# A nanobody at the surface of a DUF5655 protein

The target is a DUF5655 domain-containing protein from Eubacteriales.

Target sequence: MDQEKLDLFFAKKPQLKSLFLTLDGMLRQRYGSLFFKVQKSQISFCDPRPFCWVWLPIRDGIKGRPEEYLVVSFGLDHEIRHSRLIEAVEPYPGRWTHHTIVSKETELDEELMGWILEAHEWMVNK

Starting nanobody, numbered sequentially along the chain: QVQLQESGGGLVQPGGSLRLSCAASGTNLGVNSTGWYRQAPGKERELVASIGRAGFPEYAESVEGRFTISRDNVKNTLYLQMNSLKPEDTAMYYCRDFVGRSWGQGTQVTVSS

Backbone model:
């Protein structure tokens, strides 16, 4: 079921599936009860509530972006201003959704993991 | 001054579709983060969907896969396509310009048989 949904989610961009699975493996090493839910337009990492989301851009070929990439999103109670975080939105006071893109495994680094771990801590404590 | 005008609400049967529009003046929806919120009677206003300047959408879990946010920068108009509507979607729907922190007057969506 989830495997079939995962295959369909990445059907047009199968190399991005391997990048996603690398991220899943890194997070699973940290959190033994972690799981993900494959939804129509996104995949959410949960432990047990969602704290990090992965999705594919709605449109391809945007100038200034890689040909293929994941969007990785996470929430914090504050804004981080950093060049890798290409967008931050505050839809509720004190709730900031951050977006970054990942196109290769070397971008799954300690900096990104640090932000995702911070988002996990915020999810646990709220 | 910023003005936001929602339209497209109405009464619809479960499983039906509606398309909401939010026409804007005094602000540029193409360069602002914007979104749709809803408020059912006795409940707090909640985010339904937002779209940022870079075009990254966010959806509430309850509507993901059923609703689609989009905008037309030429018409300076924000849209919400609502498919597979459920009675739980009954609410007053508002658009919001995050930069100006402005709200529209709202448009009612009622899903009932």
């Amino acid at each position: 079921m989830d495997q079939e949904k995962l295959d369909l989610f990445f059907a047009k961009k199968p190399q991005l599936k391997s990048l996603f699975l690398t991220l899943d493996g890194m997070l699973r090493q940290r959190y033994g009860s972690l799981f993900f839910k494959v939804q129509k337009s996104q995949i959410s990492f949960c432990d047990p509530r969602p704290f990090c989301w992965v999705w594919l851009p709605i449109r391809d070929g945007i100038k200034g972006r890689p040909e293929e990439y994941l969007v990785v999103s996470f929430g914090l109670d504050h804004e981080i201003r950093h060049s890798r975080l290409i967008e931050a939105v505050e839809p509720y006071p004190g709730r900031w959704t951050h977006h970054t893109i990942v196109s290769k495994e070397t971008e799954l680094d300690e900096e990104l993991m640090g932000w995702i771990l911070e988002a996990h801590e915020w999810m646990v404590n709220k | 001054q910023v003005q936001l005008q929602e339209s497209g609400g109405g009464l619809v049967q479960p499983g039906g579709s509606l398309r909401l529009s939010c026409a804007a003046s005094g602000t540029n929806l193409g360069v602002n983060s914007t979104g749709w919120y809803r408020q059912a009677p006795g409940k707090e206003r909640e985010l339904v969907a937002s779209i940022g300047r870079a075009g990254f959408p966010e959806y509430a879990e309850s509507v993901e896969g059923r609703f689609t946010i989009s905008r037309d920068n030429v018409k300076n108009t924000l849209y919400l396509q609502m498919n597979s509507l459920k009675p739980e979607d009954t609410a007053m729907y508002y658009c919001r310009d995050f930069v100006g922190r402005s709200w529209g007057q709202g448009t009612q969506v009622t899903v009932s048989s």

All structures and effects described here are predictions from a structural model, plausible but untested by experiment.

## CDR1 and CDR2 against the target's strands

The first mutant swaps S to Y at position 33 in CDR1, where the serine only grazes the target's V89. Introduced into the starting design, the swap produces a predicted loss in binding. The model cannot place the mutant reliably, perhaps because the ring needs more room than the serine leaves. The starting design remains the current lead.

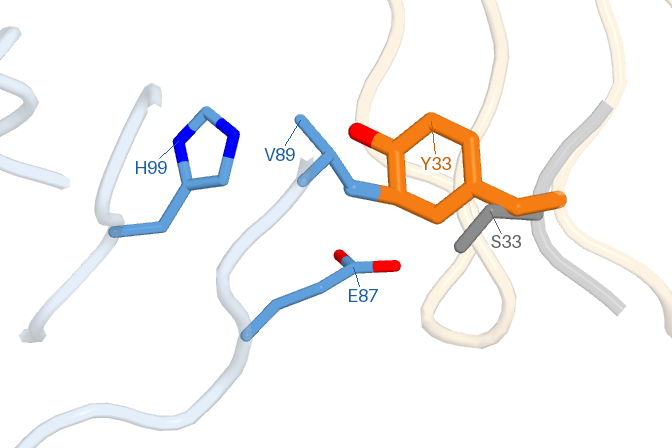
S to Y at binder position 33 near target E87, V89 and H99, with the old side chain gray, the new one orange and target residues blue. Each close-up shows one of several predicted models, with close polar atoms joined by dashes; some don't hold up in repeat predictions, and the text doesn't count them.

In CDR2, the next swap is F to V at position 56, whose ring lies against the target's W55, R65, V71, I86, E87 and H99. The computed verdict is that binding worsens, and the swap is dropped. No dependable pose emerges, but valine is probably too short to span this largely hydrophobic pocket.

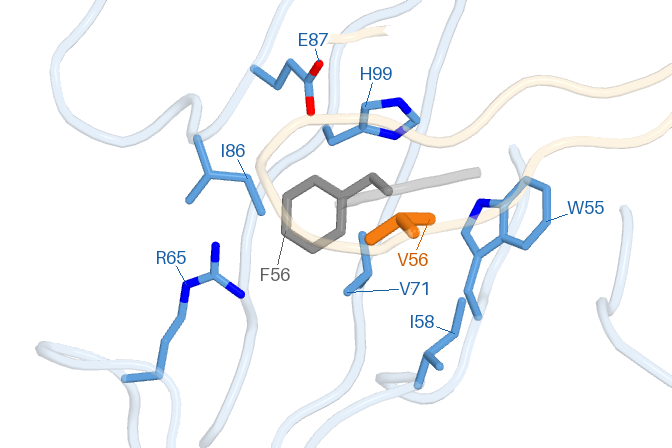
F to V at binder position 56, among target W55, I58, R65, V71, I86, E87 and H99.

G to D at position 52 replaces a glycine that brushes the target's E87 and V89. If this swap goes ahead, the current lead is expected to remain the better binder, so glycine stays. The mutant's placement is uncertain, though a carboxylate would plausibly be unwelcome between an acid and a hydrophobic side chain.

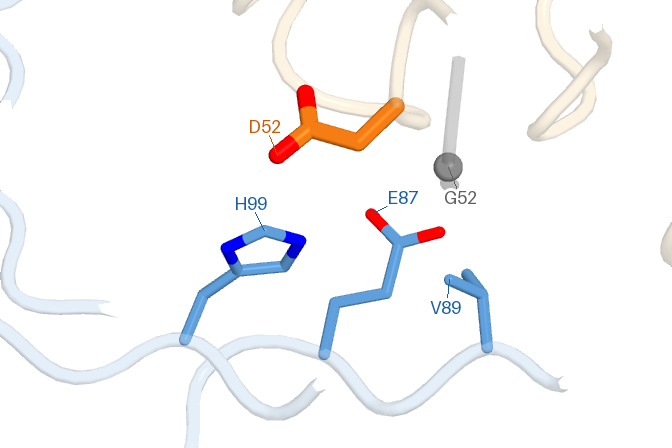
G to D at binder position 52, beside target E87, V89 and H99.

R to G at position 53 alters a residue that hydrogen-bonds to the target's E87 through its backbone. Once the swap is made, the binder is predicted to grip more tightly, and this mutant becomes the current lead. The hydrogen bond survives, as it needs no side chain. The contacts do not explain the gain, although glycine may let the loop bend more comfortably.

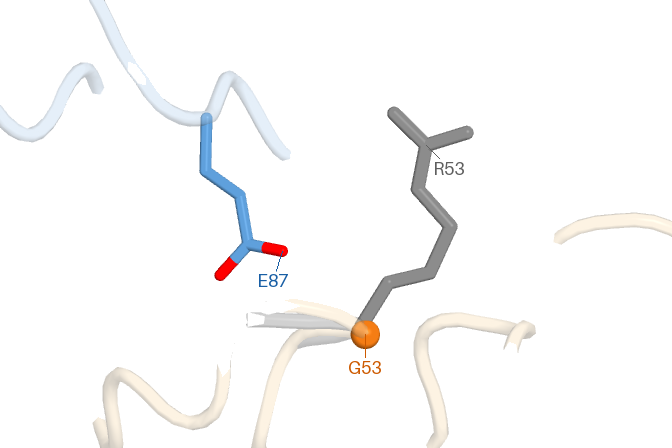
R to G at binder position 53, next to target E87.

F to I at position 56 returns to the pocket, where the ring now also reaches the target's I101. This mutant's modelled binding is far weaker than the current lead's, and it is discarded. It finds no reliable pose. Isoleucine is hydrophobic, but its branched shape seems a poor substitute for a flat ring.

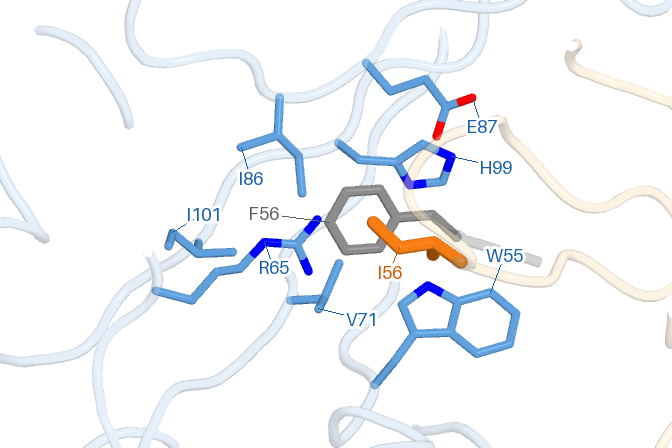
F to I at binder position 56, among target W55, R65, V71, I86, E87, H99 and I101.

G to E at position 55 adds an acid where glycine makes only glancing contact with the target's E87. With this swap, the modelled complex seems much more loosely bound, and the current lead stands. The pose is too uncertain for contacts to supply a reason.

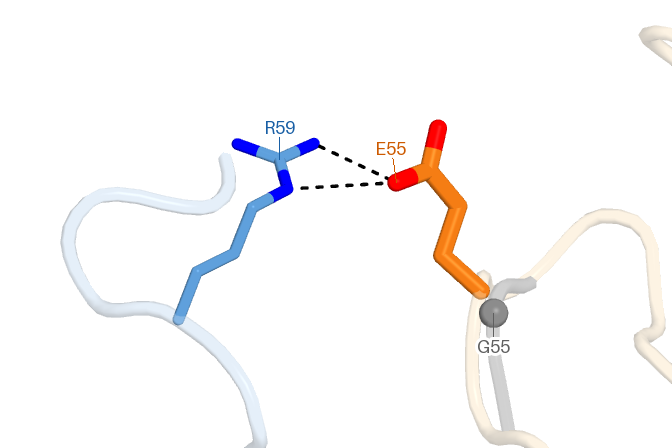
G to E at binder position 55, near target R59.

## CDR3 and CDR2 around the target's V89 and P91

In CDR3, F to I at position 98 replaces a ring resting on the target's V89 and P91. Introduced into the current lead, the swap produces a large predicted gain in binding and is carried forward alongside G53. Isoleucine stays against P91, and the binder's R96 gains a hydrogen bond to that proline's backbone. A more compact hydrophobic group may let CDR3 settle closer.

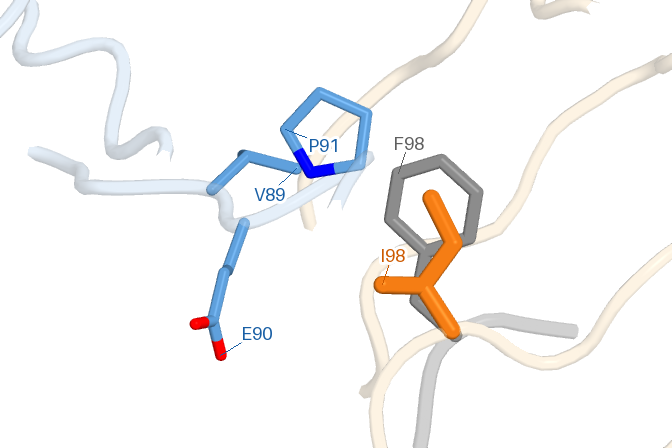
F to I at binder position 98, by target V89, E90 and P91.

S to M at position 50 lengthens a CDR2 side chain that just reaches the target's V89. The computed verdict is much worse binding, so serine is retained. The model finds no convincing arrangement, and methionine may simply crowd the interface.

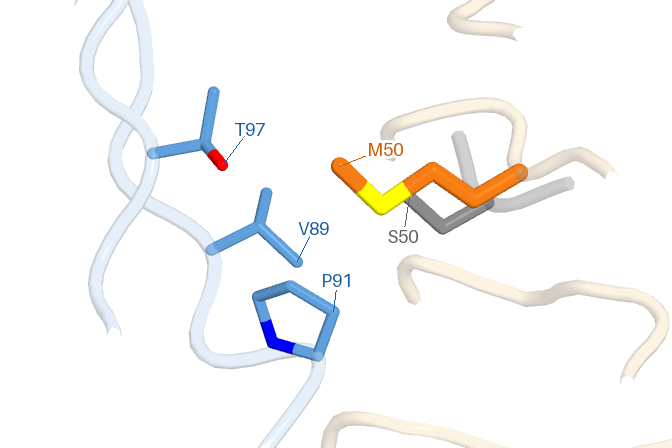
S to M at binder position 50, near target V89, P91 and T97.

## The flanks of the contact surface

G to E at position 55 is now tried with I98 in place, again replacing the glycine that skims the target's E87. If the swap goes ahead here, the current lead is predicted to be outperformed, and the mutant takes over. The glutamate lies against the target's I58, R59 and I62 and forms a salt bridge with R59, although the binder's F56 loses a backbone hydrogen bond to E87.

The same swap fared far worse before, and only position 98 differs between the two backgrounds. The charge pair may pay off only when the rest of the binder is well seated.

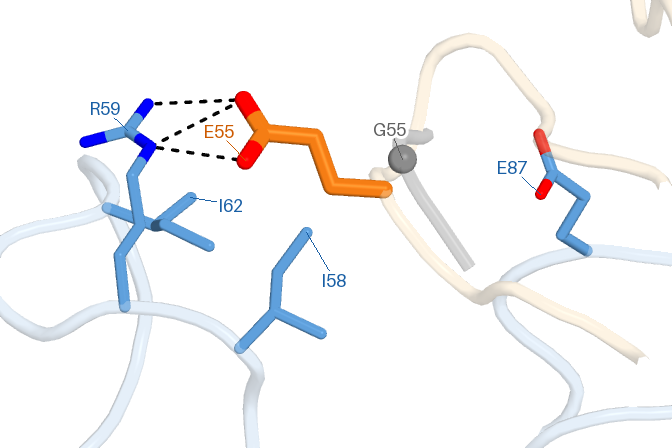
G to E at binder position 55, with target I58, R59, I62 and E87.

I to W at position 98 enlarges a side chain that, in the current lead, sits on the target's V89. Once this swap is made, the binder is expected to grip far more loosely, so isoleucine stays. Tryptophan only brushes the target's E90, the binder's R96 loses its bond to P91, and its F56 parts from the target's W55. The bulk probably shifts the whole binder.

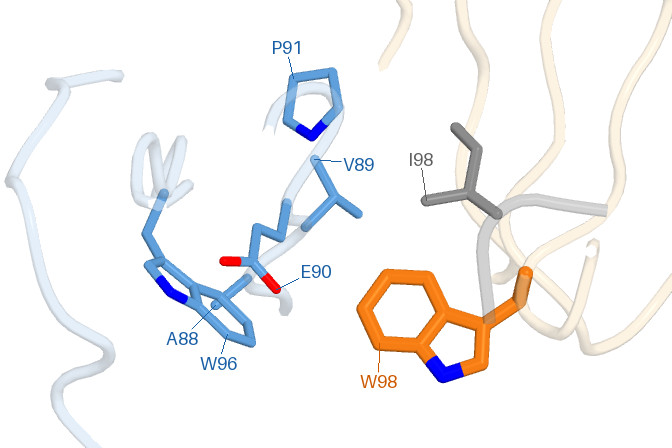
I to W at binder position 98, near target A88, V89, E90, P91 and W96.

## CDR2 beside the target's S41 loop

Y to Q at position 59 replaces a tyrosine in faint contact with the target's S41. This mutant's predicted binding is far weaker than the current lead's, and it is set aside. Glutamine does gain a hydrogen bond to S41, so the contacts leave the loss unexplained.

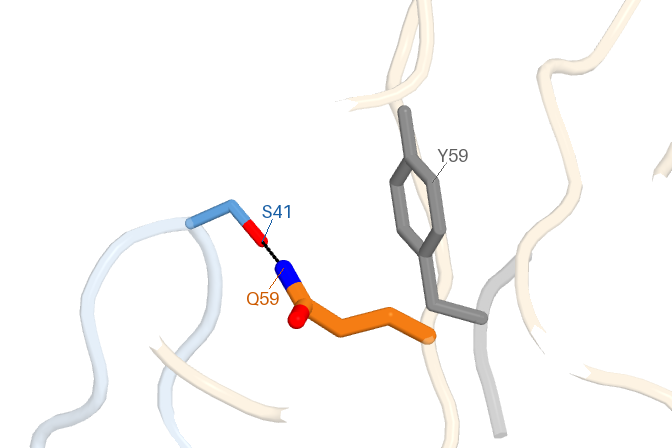
Y to Q at binder position 59, beside target S41.

Y to R at position 59 puts a positive charge in place of that same lightly touching ring. With this swap, the computed complex seems much more loosely bound, and tyrosine is kept. Arginine also hydrogen-bonds to the target's S41, but the binder's E55 and E64 lose their packing against the target's I58 and K40, respectively. Both results suggest that the tyrosine supports the binder's own shape, which an extra hydrogen bond cannot make up for.

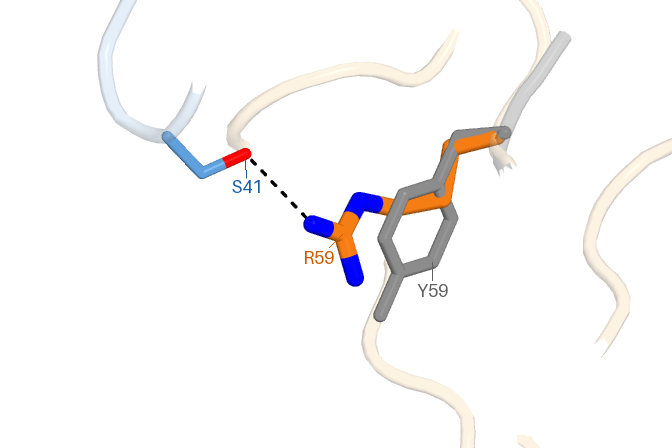
Y to R at binder position 59, beside target S41.

## The W55 pocket and the V89 patch of the target

F to H at position 56 puts a smaller, polar ring where phenylalanine fills the pocket around the target's W55, V71 and I86. Introduced into the current lead, it produces a large predicted loss in binding and is not kept. No trustworthy pose results. Histidine's nitrogens would probably be costly to bury without partners.

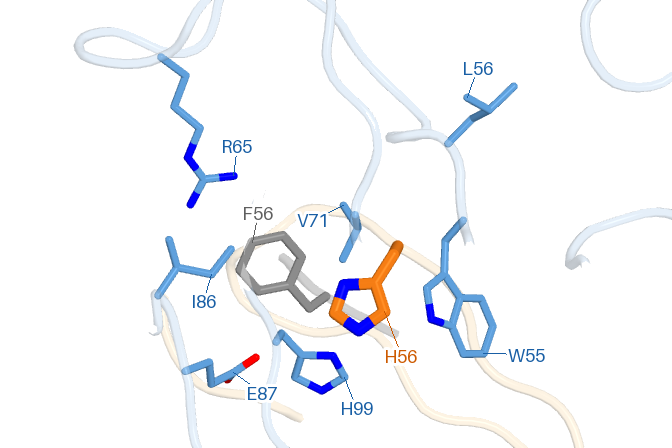
F to H at binder position 56, among target W55, L56, R65, V71, I86, E87 and H99.

I to G at position 98 removes the side chain lying on the target's V89. The modelled verdict is sharply worse binding, and the current lead is unchanged. Glycine holds no lasting contact with the target. The binder's E55 also loses packing against the target's I58 and R59, and its F56 against I101. Taken with phenylalanine and tryptophan, this suggests that a medium-sized hydrophobic group here seats the whole interface.

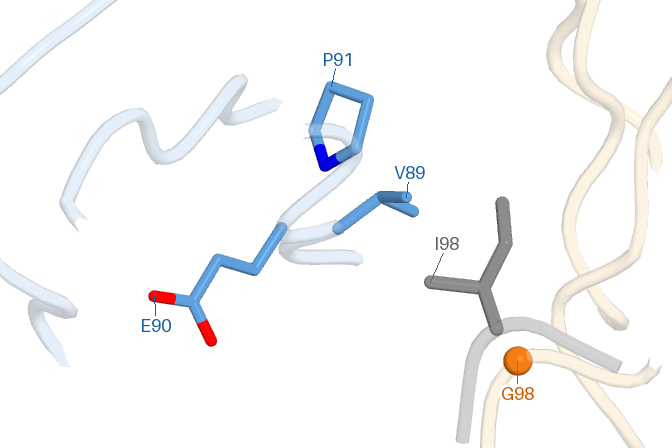
I to G at binder position 98, by target V89, E90 and P91.

F to Y at position 56 adds a hydroxyl to the ring enclosed by the target's W55, V71, I86 and H99. If this swap goes ahead, the current lead is expected to be by far the better binder, so it is left out. The pose is unresolved, but the pocket may lack room or a partner for the hydroxyl.

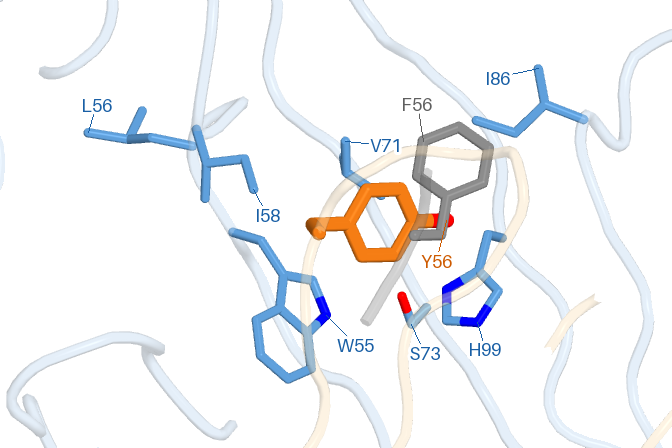
F to Y at binder position 56, among target W55, L56, I58, V71, S73, I86 and H99.

F to W at position 56 offers the same pocket a double ring in place of phenylalanine. Once the swap is made, the binder is predicted to hold on far more loosely, and phenylalanine stays. The model again settles on no credible pose. Smaller, more polar and larger replacements all fare worse, which points to a pocket selective for both shape and hydrophobicity.

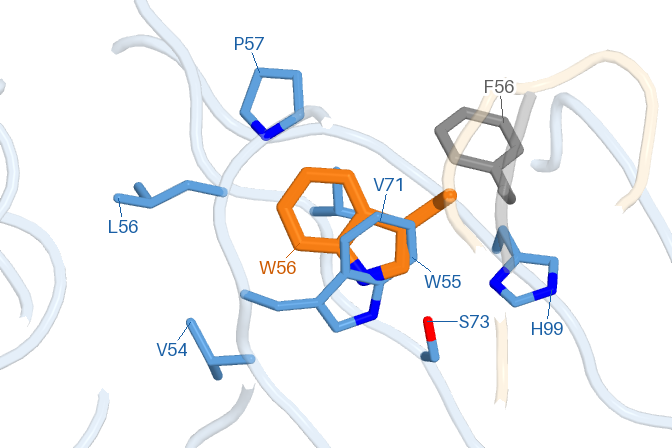
F to W at binder position 56, laid onto the earlier design's pose, with target V54, W55, L56, P57, V71, S73 and H99.

A to W at position 54 enlarges a residue that rests against the target's E87 and makes backbone hydrogen bonds to R65 and E87. This mutant's computed binding is far weaker than the current lead's, and it is dropped. Tryptophan keeps the bond to R65 and packs against R65 and I86, but loses the contacts with E87. The binder's E55 leaves the target's I58, and its F56 loses packing against E87 and I101. The large ring probably pries CDR2 out of position.

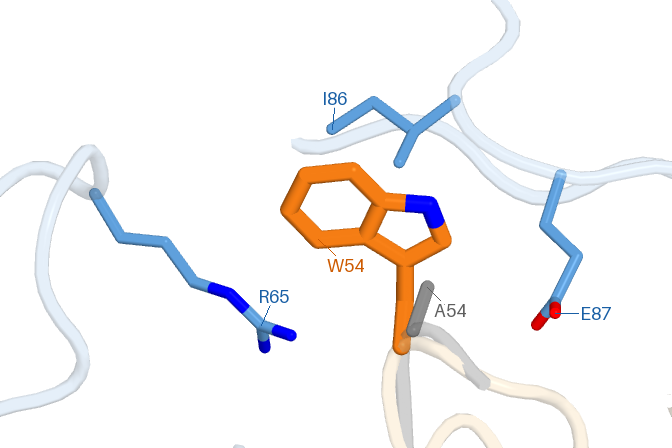
A to W at binder position 54, with target R65, I86 and E87.

## What the target asks of a binder

The best design carries R to G at position 53, G to E at position 55 and F to I at position 98. It is predicted to bind far better than the starting nanobody, with a confidently modelled interface.

Final sequence: QVQLQESGGGLVQPGGSLRLSCAASGTNLGVNSTGWYRQAPGKERELVASIGGAEFPEYAESVEGRFTISRDNVKNTLYLQMNSLKPEDTAMYYCRDIVGRSWGQGTQVTVSS

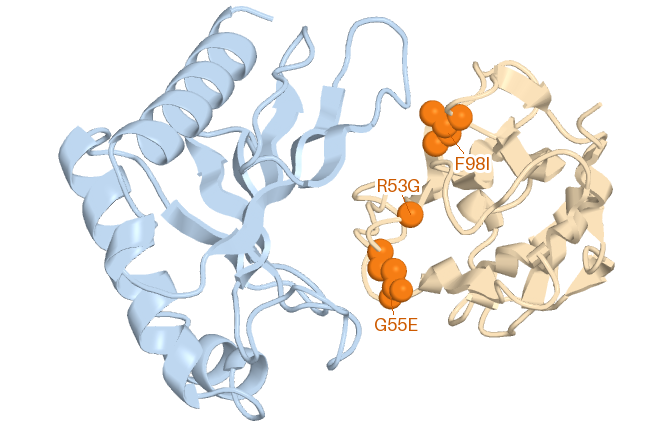
The whole final complex, with the target pale blue, the binder pale orange and the side chains that differ from the start as orange spheres.

The predictions favor phenylalanine at binder position 56, in the pocket around the target's W55, V71, I86 and H99, and a medium-sized hydrophobic residue such as isoleucine at 98, by the target's V89 and P91. They favor small residues at 53 and 54, whose backbones bond to the target's E87. With I98 present, glutamate at 55 is preferred, pairing with the target's R59.

Several contacts persist from the start but were never varied. The binder's Y37 and L47 hold the target's P91–Y92 loop, its E58 and E61 pair with the target's R95 and K37, and its E64 bonds to the target's K40 and S41.

The predictions argue against bulk at binder positions 33, 50 and 54, an acid at 52, a large ring or an empty space at 98, and trading the tyrosine at 59 for a flexible hydrogen-bond donor. A new contact seems to help only when the existing fit is preserved.